The target is a carboxylic ester hydrolase.

Target sequence: MKLSILSTVALSTAVAGLTCPTNSGGGCGQYPVSGLGARKQQIQSAGGTAKDLAIAMMETENMGTNYVYGDNKSDDAANFGIFKQNWGMLRASCSQFQGQSTADYNNGAVLNSNLEQDIQCRHESESFYGFQTWVAGHRNGESGLADPNTSDIALYMSAIEWTQQQLEGGSYLTDDTRFWVDVVPI

Starting minibinder sequence: MNFVFNGMSVEEFLNLSDEDFEEYLEFVEENAEEDGEDPEELVAAYRDDRDSGKLILVIDDATGDKYLLPRIELNKLLAEAGSFSLFTFYRV

In silico complex, binder last:
């Protein structure tokens, strides 16, 4: 009697699990990935921030480049590096690719094997577009660049910010923990 | 809006002097007024991006036409074109 009343009030307030981003769709979570801590440290040693880790973690489980070459795309649609950076956006915003055409997309493959250049291009692209517009172009292509203030982009940005916040806590910048957020695809 | 300016080469744009930039802004200002745009806002965008190293030289690959654009105008161009593939880009 007294136990059931006091237990439900006290235990229900103490049971709170991971709080997900608002409107995350199917939820969020965390789990260990063998070797991820070493990968996080490698990325940080190459100049990567917690935000960079969050972006890369949303793209692949291992924050690697072992996906199909160019993300199975070519020309301006091709993607490279741990962030799956789009060639069309890269050649407009990353100084090492200036003057290059859509057909030169294979030159973006250097980002698959050079973390310093990959991270530098992500930073240059974000500085060039601004973070919201960068996310919008990254997710939605040219139409996203023109209209970056949509609800799906806000959700994706919230997922990045949430993941970054988790990574900055505890030992998560250096341990094997992966975070995930279920965002609605376009 | 695309202010085509073929009076300078790519190399001249990449080595853009302050004097040439101010002449370019006069060209932009005149064309913005003719097109019914706010020339003060457009000029401010050019100046901000010049100061931060974010101006873009855009080349139309089909015609060779050259435009110097701030980021906000580049984004409009890309949205209207529906593709990056029509253009070559240089950071100025």
């Amino acid at each position: 009697m007294k136990l059931s009343i006091l237990s439900t009030v006290a235990l229900s307030t103490a049971v709170a699990g991971l709080t997900c981003p608002t409107n995350s769709g199917g939820g969020c979570g965390q789990y260990p990935v063998s070797g991820l801590g070493a990968r996080k440290q490698q990325i940080q040693s190459a100049g990567g921030t917690a935000k960079d880790l969050a972006i890369a973690m949303m793209e692949t489980e291992n924050m690697g480049t072992n996906y199909v070459y160019g993300d199975n795309k070519s020309d301006d649609a091709a993607n490279f590096g741990i962030f799956k950076q789009n060639w069309g956006m890269l050649r407009a915003s990353c100084s090492q690719f200036q003057g290059q055409s859509t057909a030169d997309y294979n030159n973006g493959a250097v980002l698959n094997s050079n973390l310093e250049q990959d991270i530098q291009c992500r930073h240059e692209s974000e500085s060039f577009y601004g973070f919201q517009t960068w996310v919008a172009g990254h997710r939605n292509g040219e139409s996203g660049l023109a209209d970056p203030n949509t609800s799906d982009i806000a959700l994706y940005m919230s997922a990045i910010e949430w993941t970054q916040q988790q990574l900055e806590g505890g030992s998560y910048l250096t341990d094997d923990t992966r975070f995930w957020v279920d965002v609605v695809p376009i | 809006m695309n202010f085509v300016f073929n009076g300078m080469s790519v190399e001249e744009f990449l080595n853009l002097s302050d004097e040439d930039f101010e002449e370019y802004l006069e060209f932009v200002e005149e064309n913005a007024e003719e097109d019914g745009e706010d020339p003060e806002e457009l000029v401010a965008a050019y100046r901000d991006d010049r100061d931060s190293g974010k101006l873009i030289l855009v080349i139309d690959d089909a015609t060779g036409d050259k435009y110097l654009l701030p980021r906000i105008e580049l984004n409009k161009l890309l949205a209207e074109a529906g593709s990056f593939s029509l253009f070559t880009f240089y950071r100025v």

All structures and binding outcomes described here are computed predictions, unsupported by any affinity measurement.

## Mutant 1: positions 71, 74 and 84

The first mutant combines p.Arg71Met, p.Leu74Pro and p.Phe84Trp. Binder Arg71 and Leu74, in helix 4, rest on target Phe128, while the binder's loop residue Phe84 contacts target Asp76, Gly88, Met89, Glu142 and Leu145. The combination is predicted to impair binding and is dropped. No reliable pose emerges; proline may distort the helix, but no swap is isolated.

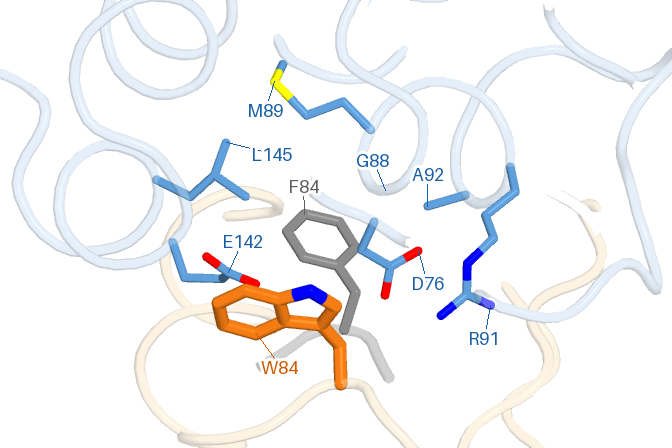
Binder p.Phe84Trp overlaid on the earlier pose, with the old side chain gray, the new one orange, and target residues including Met89 and Leu145 blue. Throughout, dashed lines are the polar contacts of just the one model drawn; the description keeps to bonds found in a majority of the models.

## Mutant 2: position 75

The swap p.Asn75Phe replaces a helix 4 residue that only grazes target Tyr129, Thr133 and Leu145. The predicted gain is large, making this the best design so far. Binder Phe75 packs against all three, and binder Leu78 now reaches target Glu142. The ring probably covers a largely nonpolar patch that the small, polar asparagine leaves exposed.

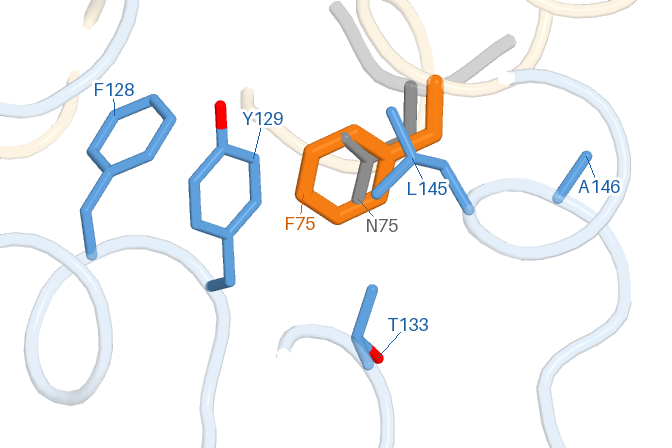
Binder p.Asn75Phe beside target Tyr129, Thr133 and Leu145.

## Mutant 3: positions 71, 84 and 90

Here p.Arg71Lys, p.Phe84Gly and p.Tyr90Arg alter residues touching target Phe128, the Met89 region and Gln98–Gly99, respectively. The mutant is far inferior by the score. Its placement is uncertain, and losing the broadly engaged ring of binder Phe84 is one plausible cause.

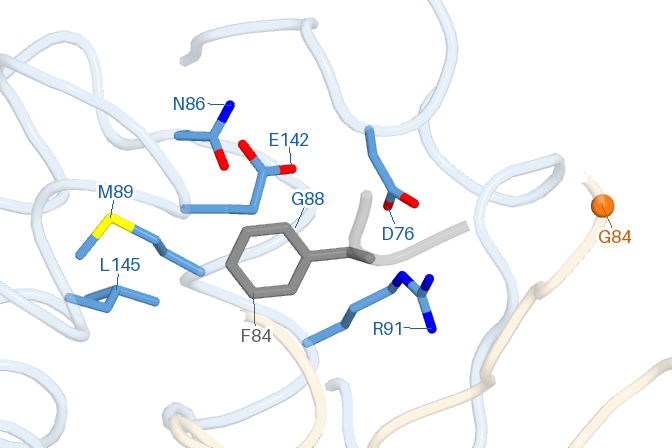
Binder p.Phe84Gly overlaid on the earlier pose, near target Gly88, Met89 and Glu142.

## Mutant 4: positions 9, 54 and 56

This mutant carries p.Ser9Thr, p.Lys54Leu and p.Ile56Ser. Binder Ser9 has no persistent target contact, loop residue Lys54 hydrogen-bonds to the target's Ser127 backbone and touches its Phe128, and Ile56 in binder strand 1 meets target Ala92 and Phe128. Together the swaps are predicted to improve binding, and all three join Phe75 in the best design so far.

Binder Leu54 keeps the contact with target Phe128 but loses the hydrogen bond, Ser56 only brushes that ring, and Thr9 remains unengaged. Binder Leu78 gains target Leu145, and binder Phe84 gains target Ala92. The nonpolar surfaces may fit together better, although no single swap can be credited.

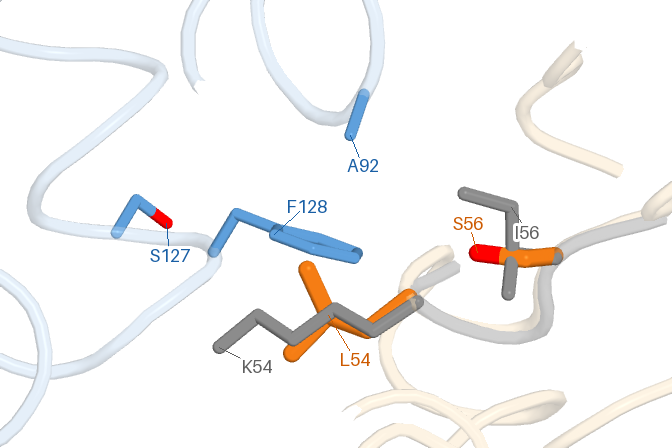
Binder p.Lys54Leu and p.Ile56Ser with target Ala92, Ser127 and Phe128.

## Mutant 5: positions 54, 75 and 78

The swaps p.Leu54Tyr, p.Phe75Asp and p.Leu78Val change residues that together cover target Phe128, Tyr129, Thr133 and Leu145. A large predicted loss follows. The complex cannot be modelled reliably, perhaps because aspartate is costly to bury against this patch, though the other swaps may contribute.

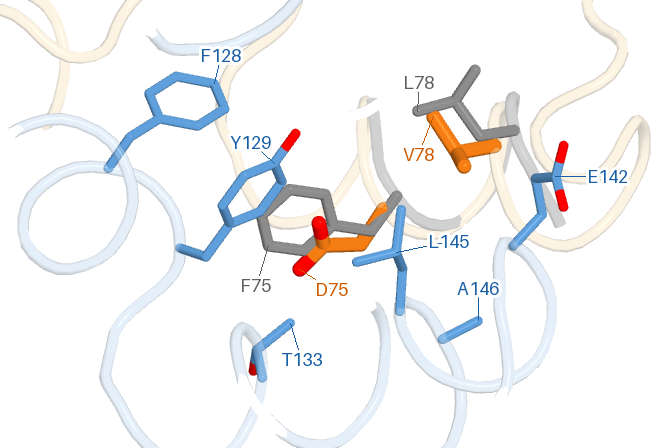
Binder p.Phe75Asp and p.Leu78Val overlaid on the earlier pose, near target Tyr129 and Leu145.

## Mutant 6: position 75

Alone, p.Phe75Ala removes the ring lying against target Phe128, Tyr129, Thr133 and Leu145. It is predicted to diminish binding sharply. No dependable pose remains. Since alanine suits helices, lost packing is a likelier explanation than a disrupted helix.

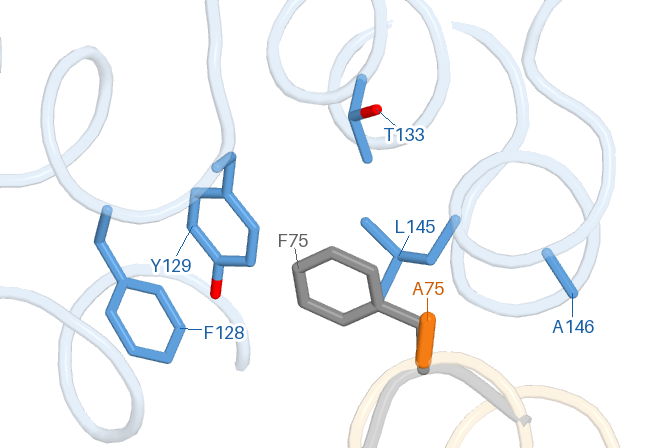
Binder p.Phe75Ala overlaid on the earlier pose, facing target Phe128, Tyr129 and Thr133.

## Mutant 7: position 71

With p.Arg71Val, the binder gives up a residue that both leans on target Phe128 and hydrogen-bonds to its backbone. The predicted loss is large. The pose is unresolved, but valine is probably too short for the same packing, and its side chain cannot donate a hydrogen bond.

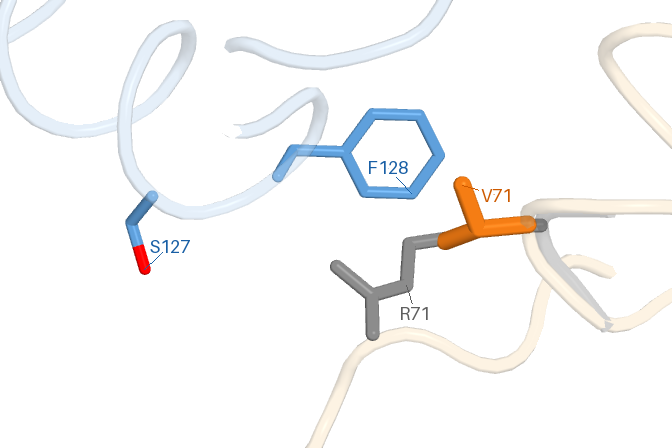
Binder p.Arg71Val overlaid on the earlier pose, beside target Ser127 and Phe128.

## Mutant 8: positions 54, 84 and 89

Next come p.Leu54Phe, p.Phe84Ile and p.Phe89Leu. The first two positions contact target Phe128 and the Met89 region, while binder Phe89, in strand 3, lies against target Arg91 and Ala92. By the score, the result is far inferior. It has no trustworthy placement despite keeping all three positions hydrophobic, which suggests that shape also matters.

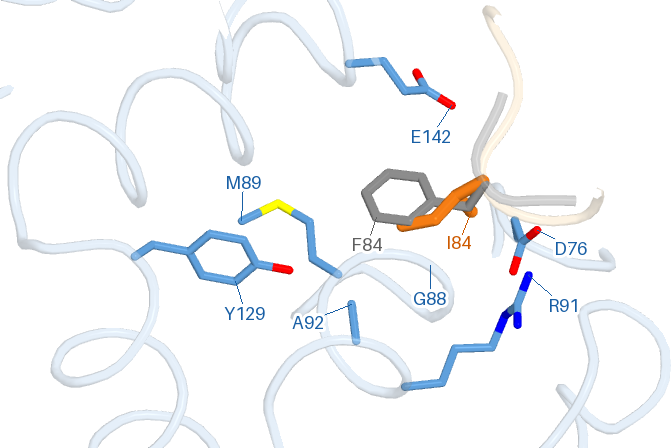
Binder p.Phe84Ile overlaid on the earlier pose, near target Met89, Ala92 and Glu142.

## Mutant 9: positions 54, 72 and 75

Two reversions, p.Leu54Lys and p.Phe75Asn, accompany p.Ile72Asp. Binder Leu54 touches target Phe128, binder Phe75 covers the adjoining patch, and Ile72 makes no lasting contact. The set is predicted to impair binding severely. No new contacts can be assigned, but removal of the ring at position 75 is a likely contributor.

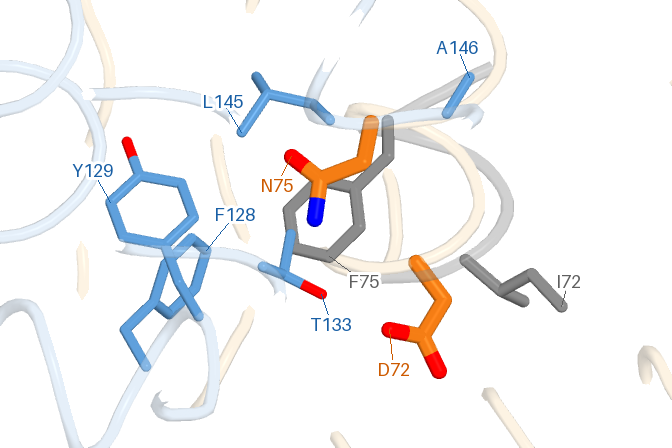
Binder p.Phe75Asn and p.Ile72Asp overlaid on the earlier pose, near target Phe128 and Tyr129.

## Mutant 10: positions 84, 90 and 91

The swaps are p.Phe84Lys, p.Tyr90Ser and p.Arg91Gln. Binder Phe84 and Tyr90 meet the target around Met89 and Gln98, respectively; binder Arg91 hydrogen-bonds with target Ser93 and Gln98 and touches Phe128. The outcome is a heavy predicted loss. The binder finds no convincing pose, possibly because two aromatic contacts are removed at once.

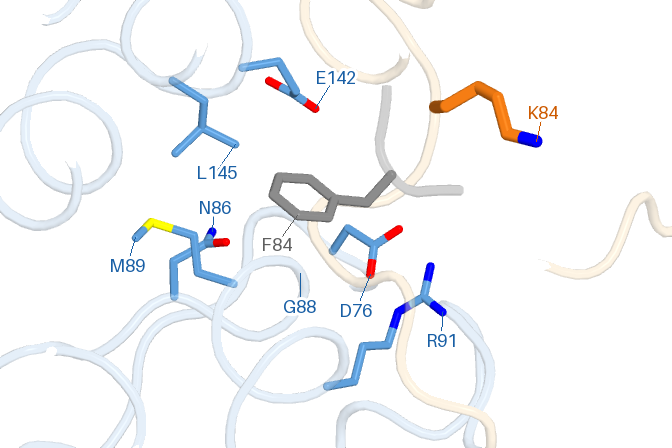
Binder p.Phe84Lys overlaid on the earlier pose, among target Asp76, Met89 and Glu142.

## Mutant 11: position 75

In p.Phe75Lys, a flexible, charged chain replaces the ring spanning target Phe128, Tyr129, Thr133 and Leu145. This is predicted to diminish binding greatly. The geometry is uncertain, but lysine's methylene groups seem a poor substitute for a broad nonpolar face.

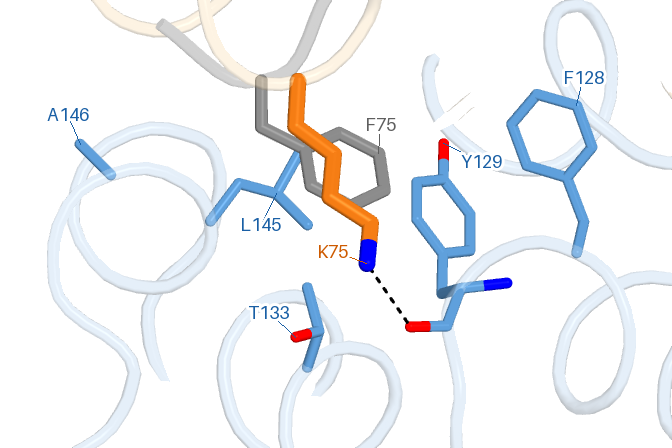
Binder p.Phe75Lys with target Tyr129, Thr133 and Leu145.

## Mutant 12: position 85

The swap p.Ser85Met enlarges a loop residue that touches target Thr102 and hydrogen-bonds through its backbone to target Asp76. It proves far inferior by the score. Without a reliable pose the cause is unclear, although methionine may crowd a closely fitting loop.

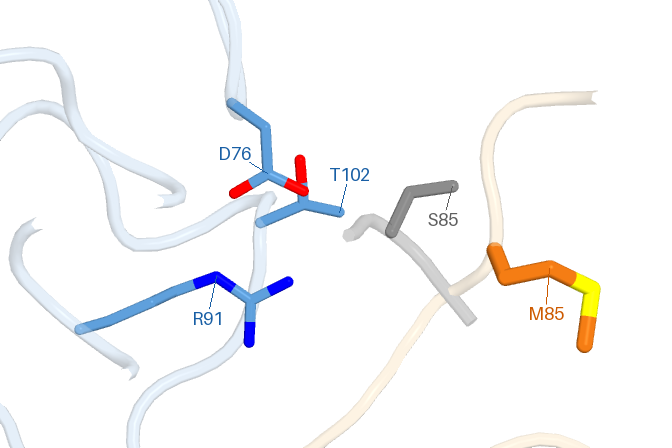
Binder p.Ser85Met overlaid on the earlier pose, near target Asp76, Arg91 and Thr102.

## Mutant 13: position 84

The single swap p.Phe84His changes the ring set among target Asp76, Gly88, Met89, Ala92, Glu142 and Leu145. A large predicted loss results. Histidine adds a hydrogen bond to target Glu142 but packs only against Gly88 and Glu142. The pose shifts, and binder Phe75 and Leu78 lose target Leu145. The added bond apparently cannot repay the lost nonpolar packing.

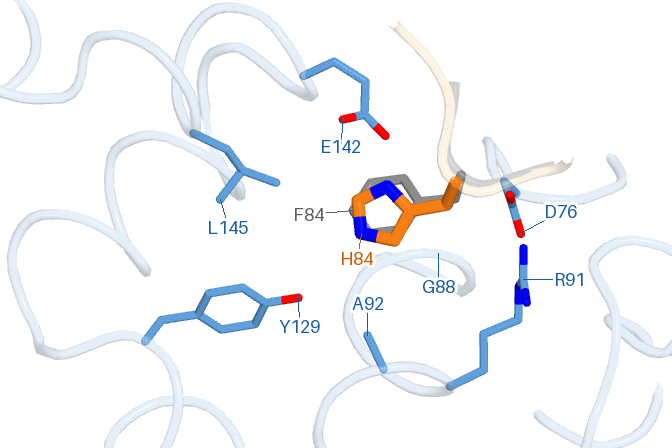
Binder p.Phe84His with target Gly88, Glu142 and Leu145.

## Mutant 14: position 78

In helix 4, p.Leu78His replaces a leucine resting on target Leu145. It is predicted to impair binding strongly. Binder His78 touches target Glu142 and Leu145, and binder Ser83 gains a hydrogen bond to that glutamate. However, binder Phe75 loses target Leu145, and binder Phe84 loses target Asp76 and Gly88, suggesting that histidine unsettles both rings.

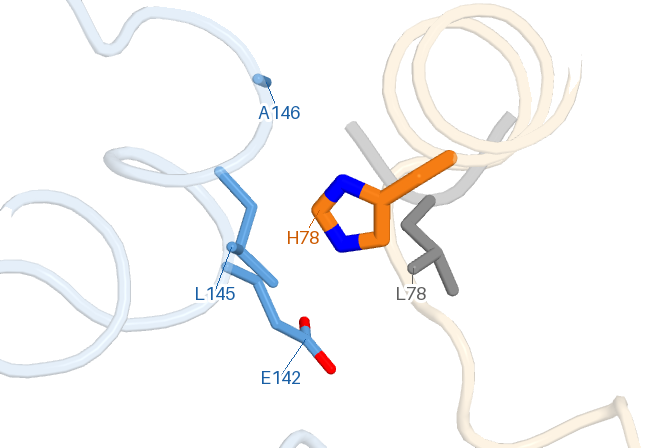
Binder p.Leu78His beside target Glu142, Leu145 and Ala146.

## Mutant 15: positions 79, 84 and 91

This mutant joins p.Ala79Tyr, p.Phe84Trp and p.Arg91Val. Binder Ala79 skims target Glu142, Ser143 and Ala146; binder Phe84 occupies the target's Met89 region; and binder Arg91 contacts target Ser93, Gln98 and Phe128. The predicted loss is substantial.

In a shifted pose, binder Tyr79 packs against target Ser143 and Ala146, but binder Trp84 lacks the contacts with target Asp76 and Ala92. Binder Val91 keeps only target Phe128, and binder Leu78 leaves target Leu145. These losses plausibly outweigh the added packing.

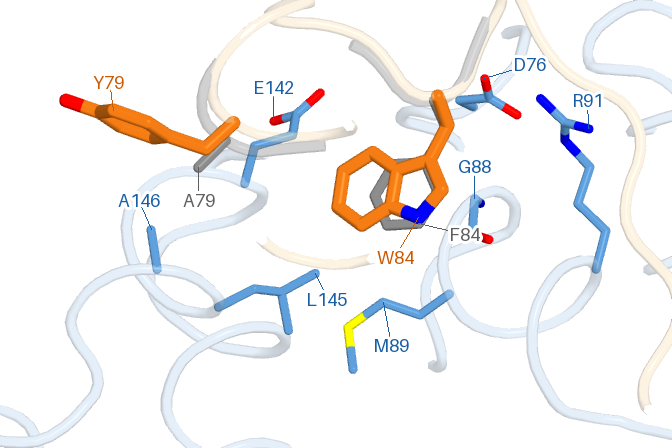
Binder p.Phe84Trp and p.Ala79Tyr with target Met89, Glu142 and Ala146.

## Mutant 16: positions 54, 89 and 91

The swaps p.Leu54Ser, p.Phe89Gly and p.Arg91His affect two contacts with target Phe128 and the ring lying on target Arg91 and Ala92. They are predicted to diminish binding markedly. No secure pose is found; glycine may cost packing and loosen strand 3, but its share is unknown.

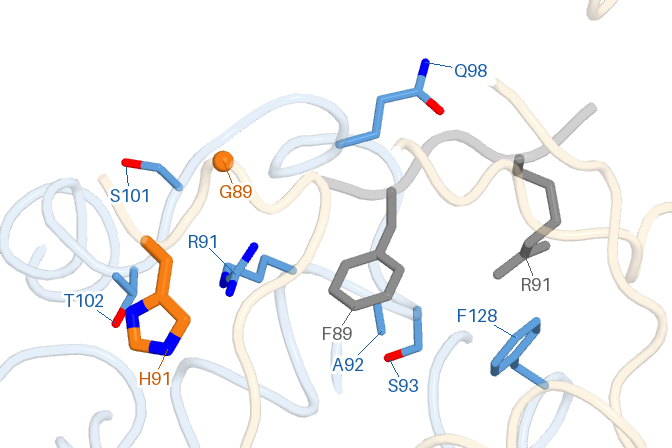
Binder p.Phe89Gly and p.Arg91His overlaid on the earlier pose, near target Arg91, Ala92 and Phe128.

## The resulting design

Mutant 4 is the overall best, carrying p.Ser9Thr, p.Lys54Leu, p.Ile56Ser and p.Asn75Phe. It is far superior to the start by the score, and its interface is modelled with confidence.

Final sequence: MNFVFNGMTVEEFLNLSDEDFEEYLEFVEENAEEDGEDPEELVAAYRDDRDSGLLSLVIDDATGDKYLLPRIELFKLLAEAGSFSLFTFYRV

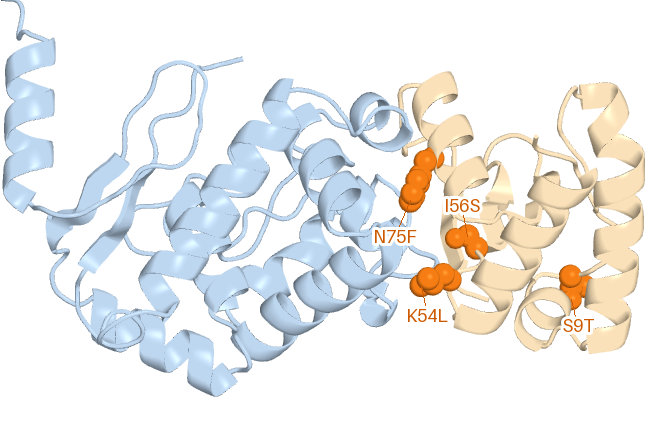
The final complex, with the target pale blue, the binder pale orange and side chains differing from the start as orange spheres.

The predictions favor phenylalanine at two binder positions: 75, against target Phe128, Tyr129, Thr133 and Leu145, and 84, against the surface around target Met89. Single swaps also support a long hydrogen-bond donor, arginine, at 71, nonpolar leucine at 78 and small serine at 85. Binder Leu54 and Leu74 add packing on target Phe128, while binder Phe89, Tyr90 and Arg91 hold strand 3 against target Arg91–Ser93 and Gln98–Gly99, although these five positions are varied only in combination.

The predictions argue against small or polar residues at 75, histidine at 78 or 84, valine at 71 and methionine at 85. They favor preserving fitted nonpolar packing over adding hydrogen bonds to target Glu142 at its expense.